# Redesigning a nanobody against a DUF4783 domain-containing protein

The target is a DUF4783 domain-containing protein from Chitinophagaceae; the binder is a nanobody.

Target sequence: MEFIIPIKTVGKALLISGLLMSFTVMNPFNNVVSALKKGNVDELSHYFDNMVEITLPANANSYSKSQAMVILKEFFANNPVKNFRLIHKGNSGEGSSFGIGNLETEKGIYRTTFFFREKGDSFVIQELRFERKKE

Starting nanobody, the first baseline: QVQLQESGGGLVQAGGSLRLSCAASRSLSSGSDMNWYRQPPGMQRELVATIFYRGRKFYADSVKGRFTISRDRARNTVYLQMNSLKPEDTGVYYCNANVLDELTLLLEDYWGQGTQVTVSS

The predicted pose of the binder on its target:
């Protein structure tokens, strides 16, 4: 849990009860949606595990975290993001969930699907799909 | 270019079951996802179930445990088995395909015309 300022500071619990009430509940969907809106790979990588599957129009592969960051930084550099609009989300109830949205870029619109699973007390991205929509 | 045809809707009493079918006019690429949506009376269309191209399945919370999506690639058909139906499940059910064109590498969306499901109390 790389971004754990709220949880670790709870060791001062009585003095920070109001702080806990003011904390934004961590929501991986909201954080991933925000990162996609920005085209921010460093923020997305917070949710990468050792391996992540990435699907792009010309290829699909499983990459290490560091390889995935390189691939995605290149993708966003070639496709500057204007916006990301989440359209659907759902879950299987076994700790897996997904989001589907439209990534609006200067080069076109990509149907973007991200798959999460629980891993301990955190969530990891299993797969990111970017599929160019016909215009 | 691809036509989707739903069938299997109808009138059923609460607690009953229906099986919807969605037949595609031709074989779809292996990279296609298939979805079921529904539109309740006076409401917006909502996603009910998805079967992704690798076979992973997802369901809306309102139908989880009661509905099952499945795909028969040999018959170009996707199914929605609906059990323990409730009046709240009433609506028009639409099949939707997200199909990757293997030549252009562009994703195309196809929609069926819909089939009415009415669940009476």

Both the structures and the effects on binding described here are computed estimates, and no experiment has yet tested them. Residues are numbered sequentially along each chain, not by an antibody scheme.

## CDR2 on the target's strands

The first variant makes two changes in CDR2, F52W and R56E. In the baseline, binder Phe52 packs against target Phe98, Ile100 and Phe115. Binder Arg56 lies against target Phe115 and hydrogen-bonds to target Gln126. The pair is predicted to be deleterious, so the baseline stays. Trp52 still packs on Phe98 and Phe115 but trades Ile100 for target Thr113, while Glu56 keeps Phe115 and loses the hydrogen bond to Gln126. A likely reason is that the larger indole fits this pocket less well than phenylalanine, though the cost cannot be divided between the two changes.

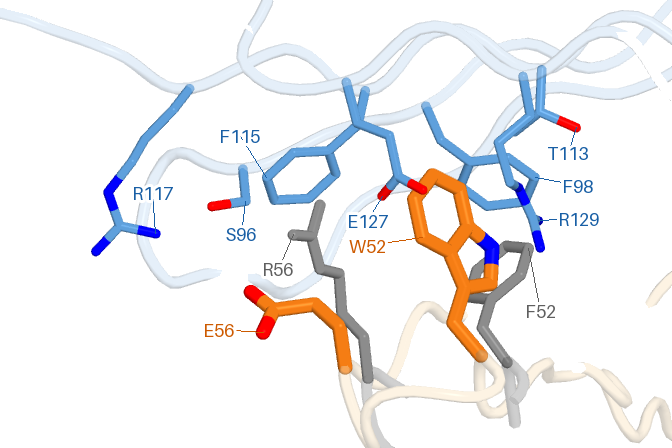
F52W and R56E near target Phe98, Thr113, Phe115 and Glu127, with the old side chains in gray, the new ones in orange and the target's residues in blue. The close-ups each come from a single predicted structure, whose polar contacts are dashed; some don't hold up in repeat predictions, and the text doesn't count them.

The next variant joins Y53S in CDR2 to E108Y in CDR3. Binder Tyr53 packs on target Arg129; binder Glu108 packs on target Lys134 and forms a salt bridge with it. Computed binding hardly moves, and the baseline is kept. Ser53 makes only slight contact with Arg129, and Tyr108 still packs on Lys134 without the salt bridge. Perhaps neither lost interaction contributes much, but opposing effects could also cancel within the pair.

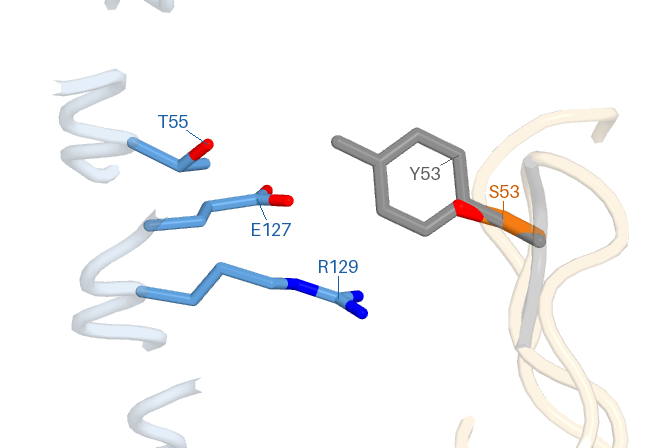
Y53S beside target Thr55, Glu127 and Arg129.

R54V and Y59F come together next, again in CDR2. Binder Arg54 forms salt bridges with target Glu53 and Glu127, while binder Tyr59 sits at the edge of the interface, just reaching target Asn91. This variant underperforms the baseline in silico and is set aside. Neither Val54 nor Phe59 holds a steady contact with the target. The probable cause is the lost positive charge at position 54, since valine cannot pair with the glutamates, but Y59F is not tested alone.

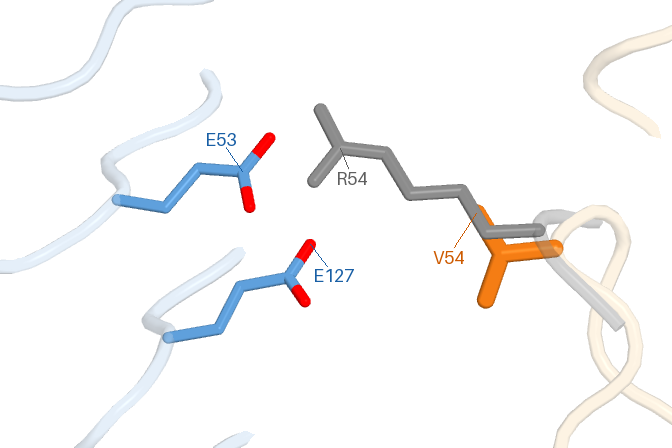
R54V beside target Glu53 and Glu127.

Another variant combines R54H with F58N. Arg54 has the same salt bridges as before; binder Phe58 packs on target Asn91, Ser92 and Phe98. Predicted affinity decreases sharply, leaving the baseline unchanged. His54 now packs on target Phe115 and hydrogen-bonds to Glu127, and Asn58 retains only the packing on Phe98. Nearby, binder Tyr53 gains a hydrogen bond to Glu127, but framework Tyr37 loses its contacts with target His88. The new hydrogen bonds seemingly do not make up for a lost salt-bridging charge and a lost aromatic ring.

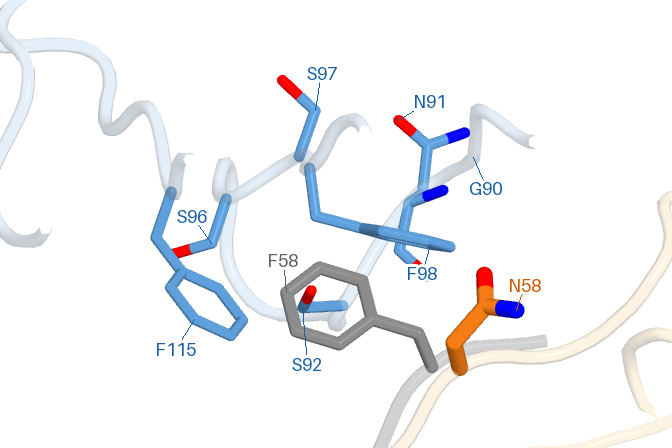
F58N beside target Asn91, Ser92, Phe98 and Phe115.

## CDR1 and the first half of CDR3

Here the changes are S29P in CDR1 and L103V in CDR3. Neither binder Ser29 nor binder Leu103 has a steady contact with the target. The calculation rates the variant as neutral, and the baseline remains in place. Pro29 and Val103 stay clear of the target as well, which fits the absence of any marked effect.

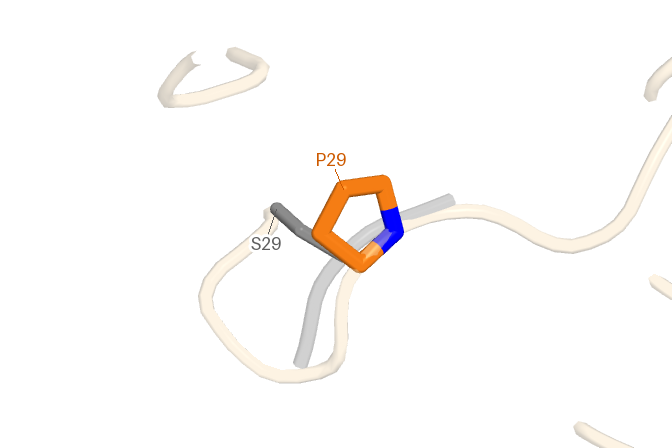
S29P in CDR1, with no target residue close enough to be drawn.

S29P returns in the following variant, now paired with L100V in CDR3. Binder Leu100, like Ser29, makes no steady contact with the target in the baseline. This combination is favored by the calculation, so S29P and L100V are both carried forward in a new baseline. Val100 now packs on target Glu131, and binder Leu107 adds packing on target Lys133, although binder Leu105 gives up target Pro57. The smaller valine may let this part of CDR3 settle closer to the target, but S29P could also contribute.

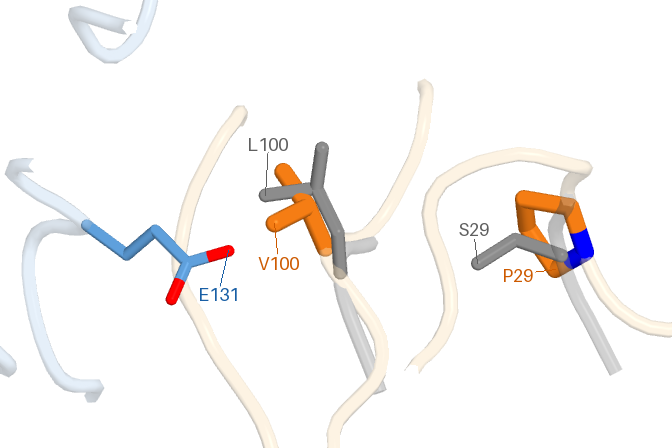
L100V and S29P, with target Glu131.

## The far end of CDR3

Two neighbors in CDR3 change at once: L106W and L107D. Binder Leu106 packs on target Arg132 and Lys134. Binder Leu107 packs on target Arg111, Glu131 and Lys133, and its backbone hydrogen-bonds to the backbone of Arg132 and Lys134. Computed binding falls by a large margin, and the baseline stands. The model no longer places either new side chain reliably, so their contacts cannot be read. A plausible reason is that a charged aspartate cannot replace leucine's nonpolar packing, but the bulk of Trp106 may be equally to blame.

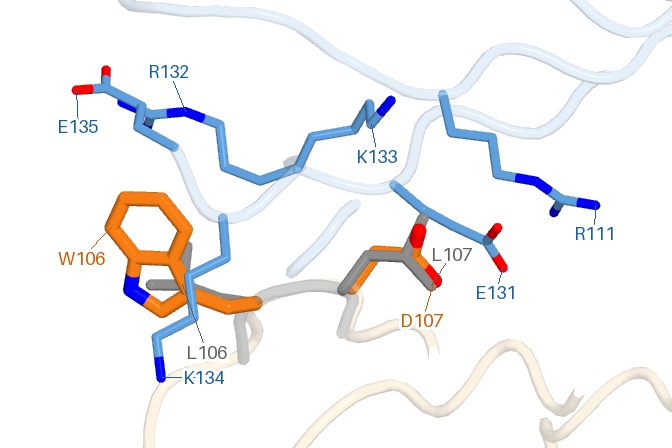
L106W and L107D among target Arg111, Glu131, Arg132, Lys133 and Lys134.

## CDR2 and its link to CDR3

F52L and Y53S now meet in one variant. Phe52 still covers target Phe98, Ile100 and Phe115; Tyr53 packs on Arg129 and, in this baseline, also hydrogen-bonds to Glu127. The result is disfavored by the calculation, so neither change is kept. Leu52 leaves the phenylalanine cluster and has only a slight contact with Arg129, much as Ser53 does. The loss of the aromatic side chain at position 52 is the likelier source of the penalty, because Y53S was close to neutral in its earlier pairing.

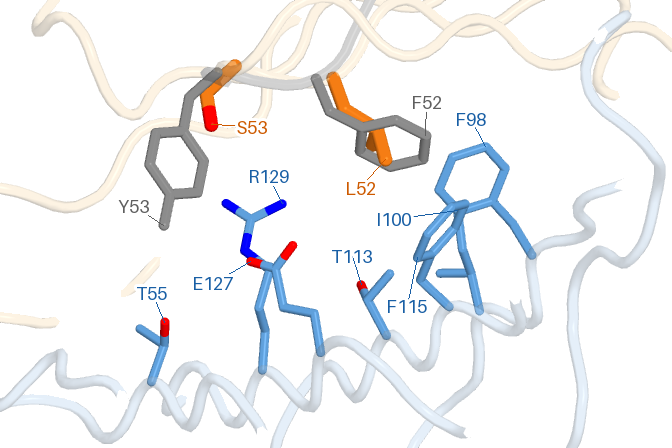
F52L and Y53S near target Phe98, Ile100, Phe115, Glu127 and Arg129.

The next pair spans two loops, with R54I in CDR2 and L106T in CDR3. Arg54 bridges Glu53 and Glu127, and Leu106 packs on Arg132 and Lys134. In silico the variant falls far behind the baseline, which does not change. Ile54 has little contact with Glu127, Thr106 keeps Lys134 but not Arg132, and Val100 loses its packing on Glu131. Isoleucine, like valine before it, has no charge to offer the glutamates; the smaller, more polar threonine may add to the loss.

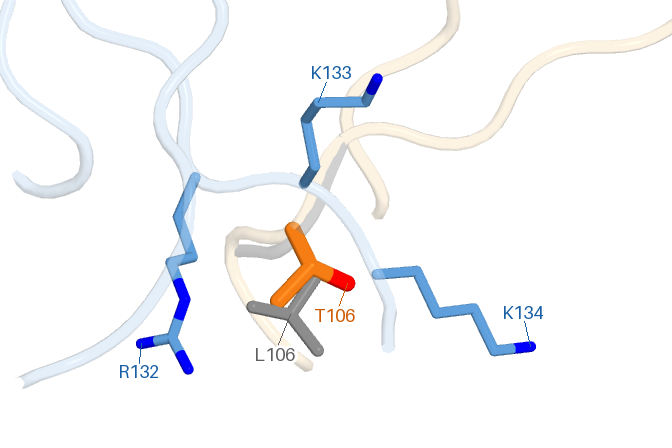
L106T beside target Arg132, Lys133 and Lys134.

Y53S appears once more, this time with R54K. Tyr53 contacts Glu127 and Arg129, and Arg54 holds its salt bridges with Glu53 and Glu127. Predicted affinity increases, and both changes pass into the new baseline. Lys54 forms salt bridges with the same two glutamates, while Ser53 only grazes Arg129. Lysine evidently can supply the positive charge needed here, but the contacts do not show why the pair scores better than its predecessor.

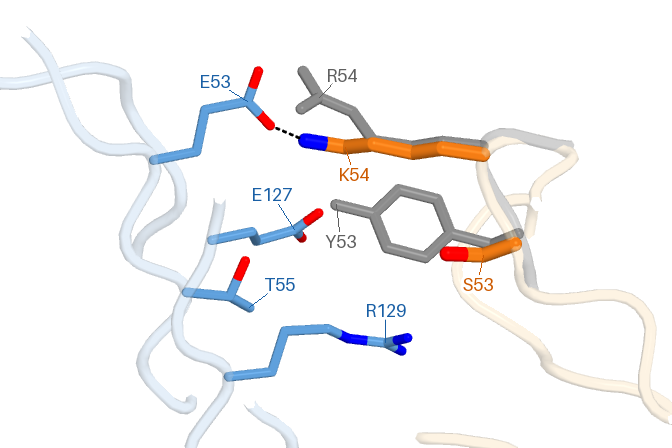
R54K and Y53S beside target Glu53, Glu127 and Arg129.

Position 53 changes again in S53I, accompanied by F58V. Ser53 has its slight contact with Arg129, and Phe58 now packs on target Gly90 and Phe98. The calculation puts this variant well below the baseline, so Ser53 and Phe58 remain. Ile53 gains nothing, and Val58 packs on Ser92 and Phe98. Elsewhere Phe52 loses Phe98, Lys54 loses Glu127 and Val100 loses Glu131. Valine is probably too small to fill the place of the phenylalanine ring, though S53I may share the blame.

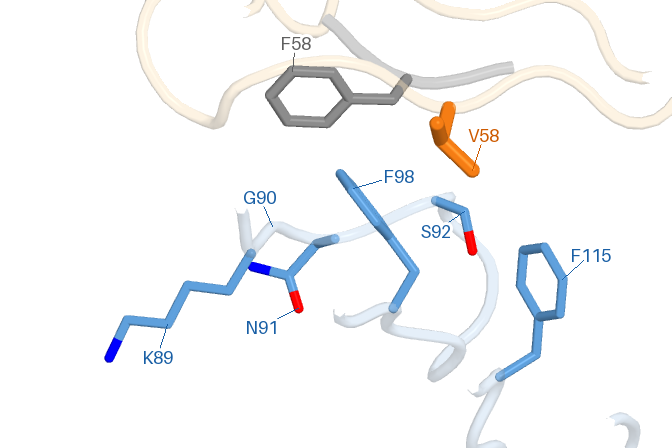
F58V near target Gly90, Asn91, Ser92 and Phe98.

Both CDR2 phenylalanines change in the variant with F52Y and F58L. Phe52 packs on Phe98, Ile100 and Phe115, and Phe58 on Gly90 and Phe98. The double change is predicted to be strongly deleterious, and the baseline is retained. Tyr52 keeps Phe115 and picks up Arg129, while Leu58 packs on Phe98 and Phe115. Binder Asp61 gains hydrogen bonds to Asn91, but the contacts of Lys54 with Glu127 and Val100 with Glu131 disappear. Tyrosine's added hydroxyl may suit this nonpolar pocket poorly, and leucine lacks an aromatic ring.

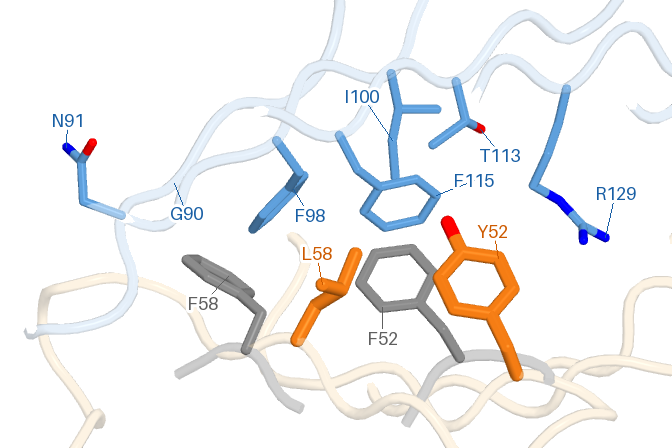
F52Y and F58L near target Phe98, Ile100, Phe115 and Arg129.

F58D in CDR2 is next combined with L107Y in CDR3. Phe58 again packs on Gly90 and Phe98; Leu107 packs on Arg111, Glu131 and Lys133 and makes its backbone hydrogen bonds to Arg132 and Lys134. Computed binding goes down, and the baseline holds. Asp58 hydrogen-bonds to the backbone of Asn91, and Tyr107 keeps all of leucine's contacts while adding a hydrogen bond to Arg111. Even so, Leu105 loses target Ala58. A charged group beside Phe98 is a reasonable suspect, but the contact list alone does not settle the matter.

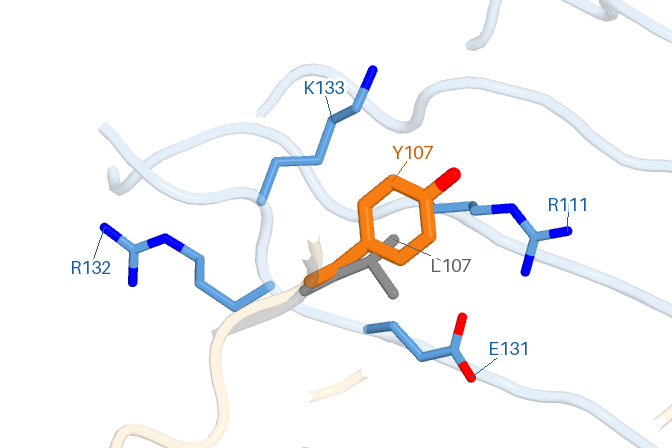
L107Y beside target Arg111, Glu131, Arg132 and Lys133.

## CDR1 meets CDR3

D33L in CDR1 is tried with L107E in CDR3. Binder Asp33 forms a salt bridge with Arg129 but also sits near the like charge of Glu131; Leu107 has the packing and backbone bonds already described. The variant does far worse than the baseline in the calculation, and neither change is adopted. The model gives no dependable position for Leu33 or Glu107. Leu33 cannot form a salt bridge, and Glu107 puts a charge where leucine packed, so either could be responsible.

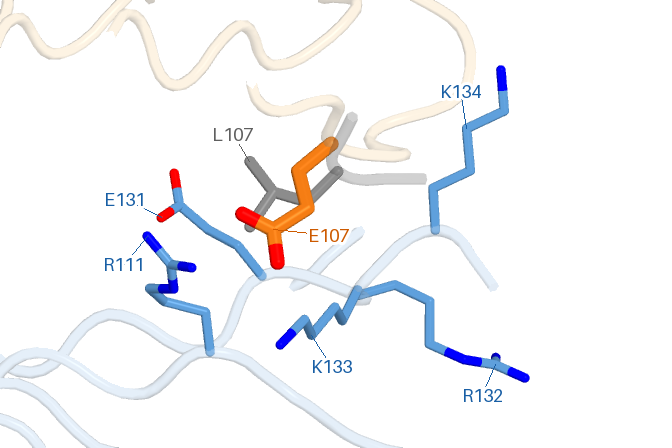
L107E among target Arg111, Glu131, Arg132, Lys133 and Lys134.

## The edge of CDR2 and the middle of CDR3

Y59I now joins L103V, seen earlier beside S29P. Tyr59 just reaches Asn91, and Leu103 does not touch the target. The pair is predicted to be beneficial, and both changes are carried forward. Neither Ile59 nor Val103 makes a steady contact with the target, so the interface does not explain the gain. An indirect effect on the binder's own packing is possible, but unproven.

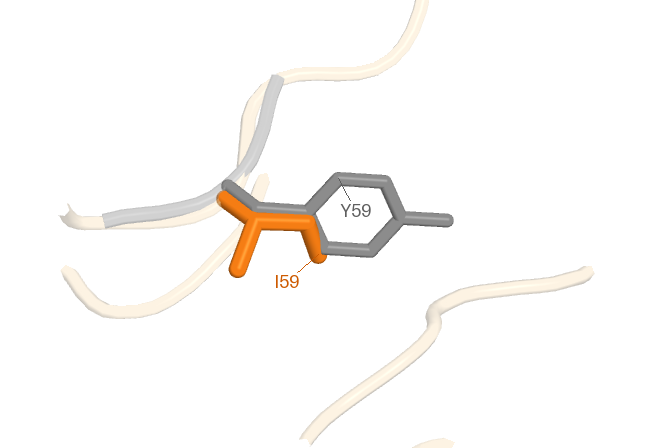
Y59I at the edge of CDR2, with no target residue close enough to be drawn.

## The best design

The design that now leads carries S29P, Y53S, R54K, Y59I, L100V and L103V, and is predicted to bind far better than the starting nanobody.

Final sequence: QVQLQESGGGLVQAGGSLRLSCAASRSLPSGSDMNWYRQPPGMQRELVATIFSKGRKFIADSVKGRFTISRDRARNTVYLQMNSLKPEDTGVYYCNANVVDEVTLLLEDYWGQGTQVTVSS

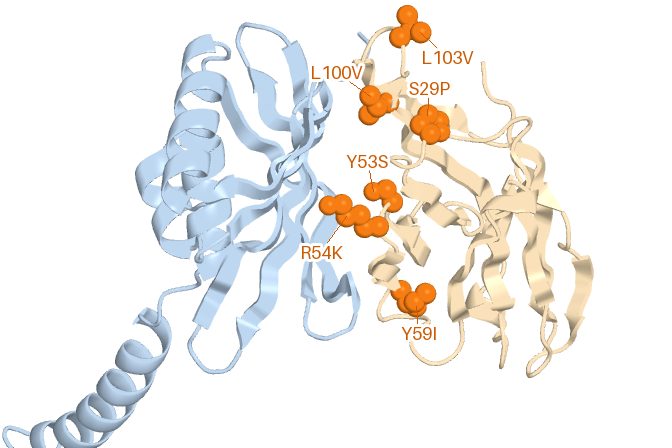
The whole final complex, with the target in pale blue, the binder in pale orange and the side chains that differ from the start as orange spheres.

## What this target wants from a binder

The predictions favor aromatic side chains at positions 52 and 58, facing the target's nonpolar patch around Phe98, Ile100 and Phe115. Phenylalanine outperforms every replacement tried at either position, though always in paired changes. Position 54 needs a positive charge to meet Glu53 and Glu127: arginine and lysine both serve, whereas variants with valine, isoleucine or histidine there all lose ground.

In CDR3, leucines at 106 and 107 look best against the stretch from Glu131 to Lys134. Acidic replacements at 107 coincide with large predicted losses, and tyrosine also falls short, but each came with another change. A small valine at 100 is compatible with packing on Glu131. Asp33 is best left in place for its salt bridge with a target arginine, although its only replacement was tested alongside L107E.

Positions 53 and 108 seem more tolerant: serine is accepted at 53, and the salt bridge from Glu108 may be dispensable. The gains that came with changes at 29, 59 and 103 have no clear explanation in the contacts. What to avoid, on these predictions, is shrinking or adding polarity to the CDR2 aromatics, removing the charge at 54, or placing acids at 107.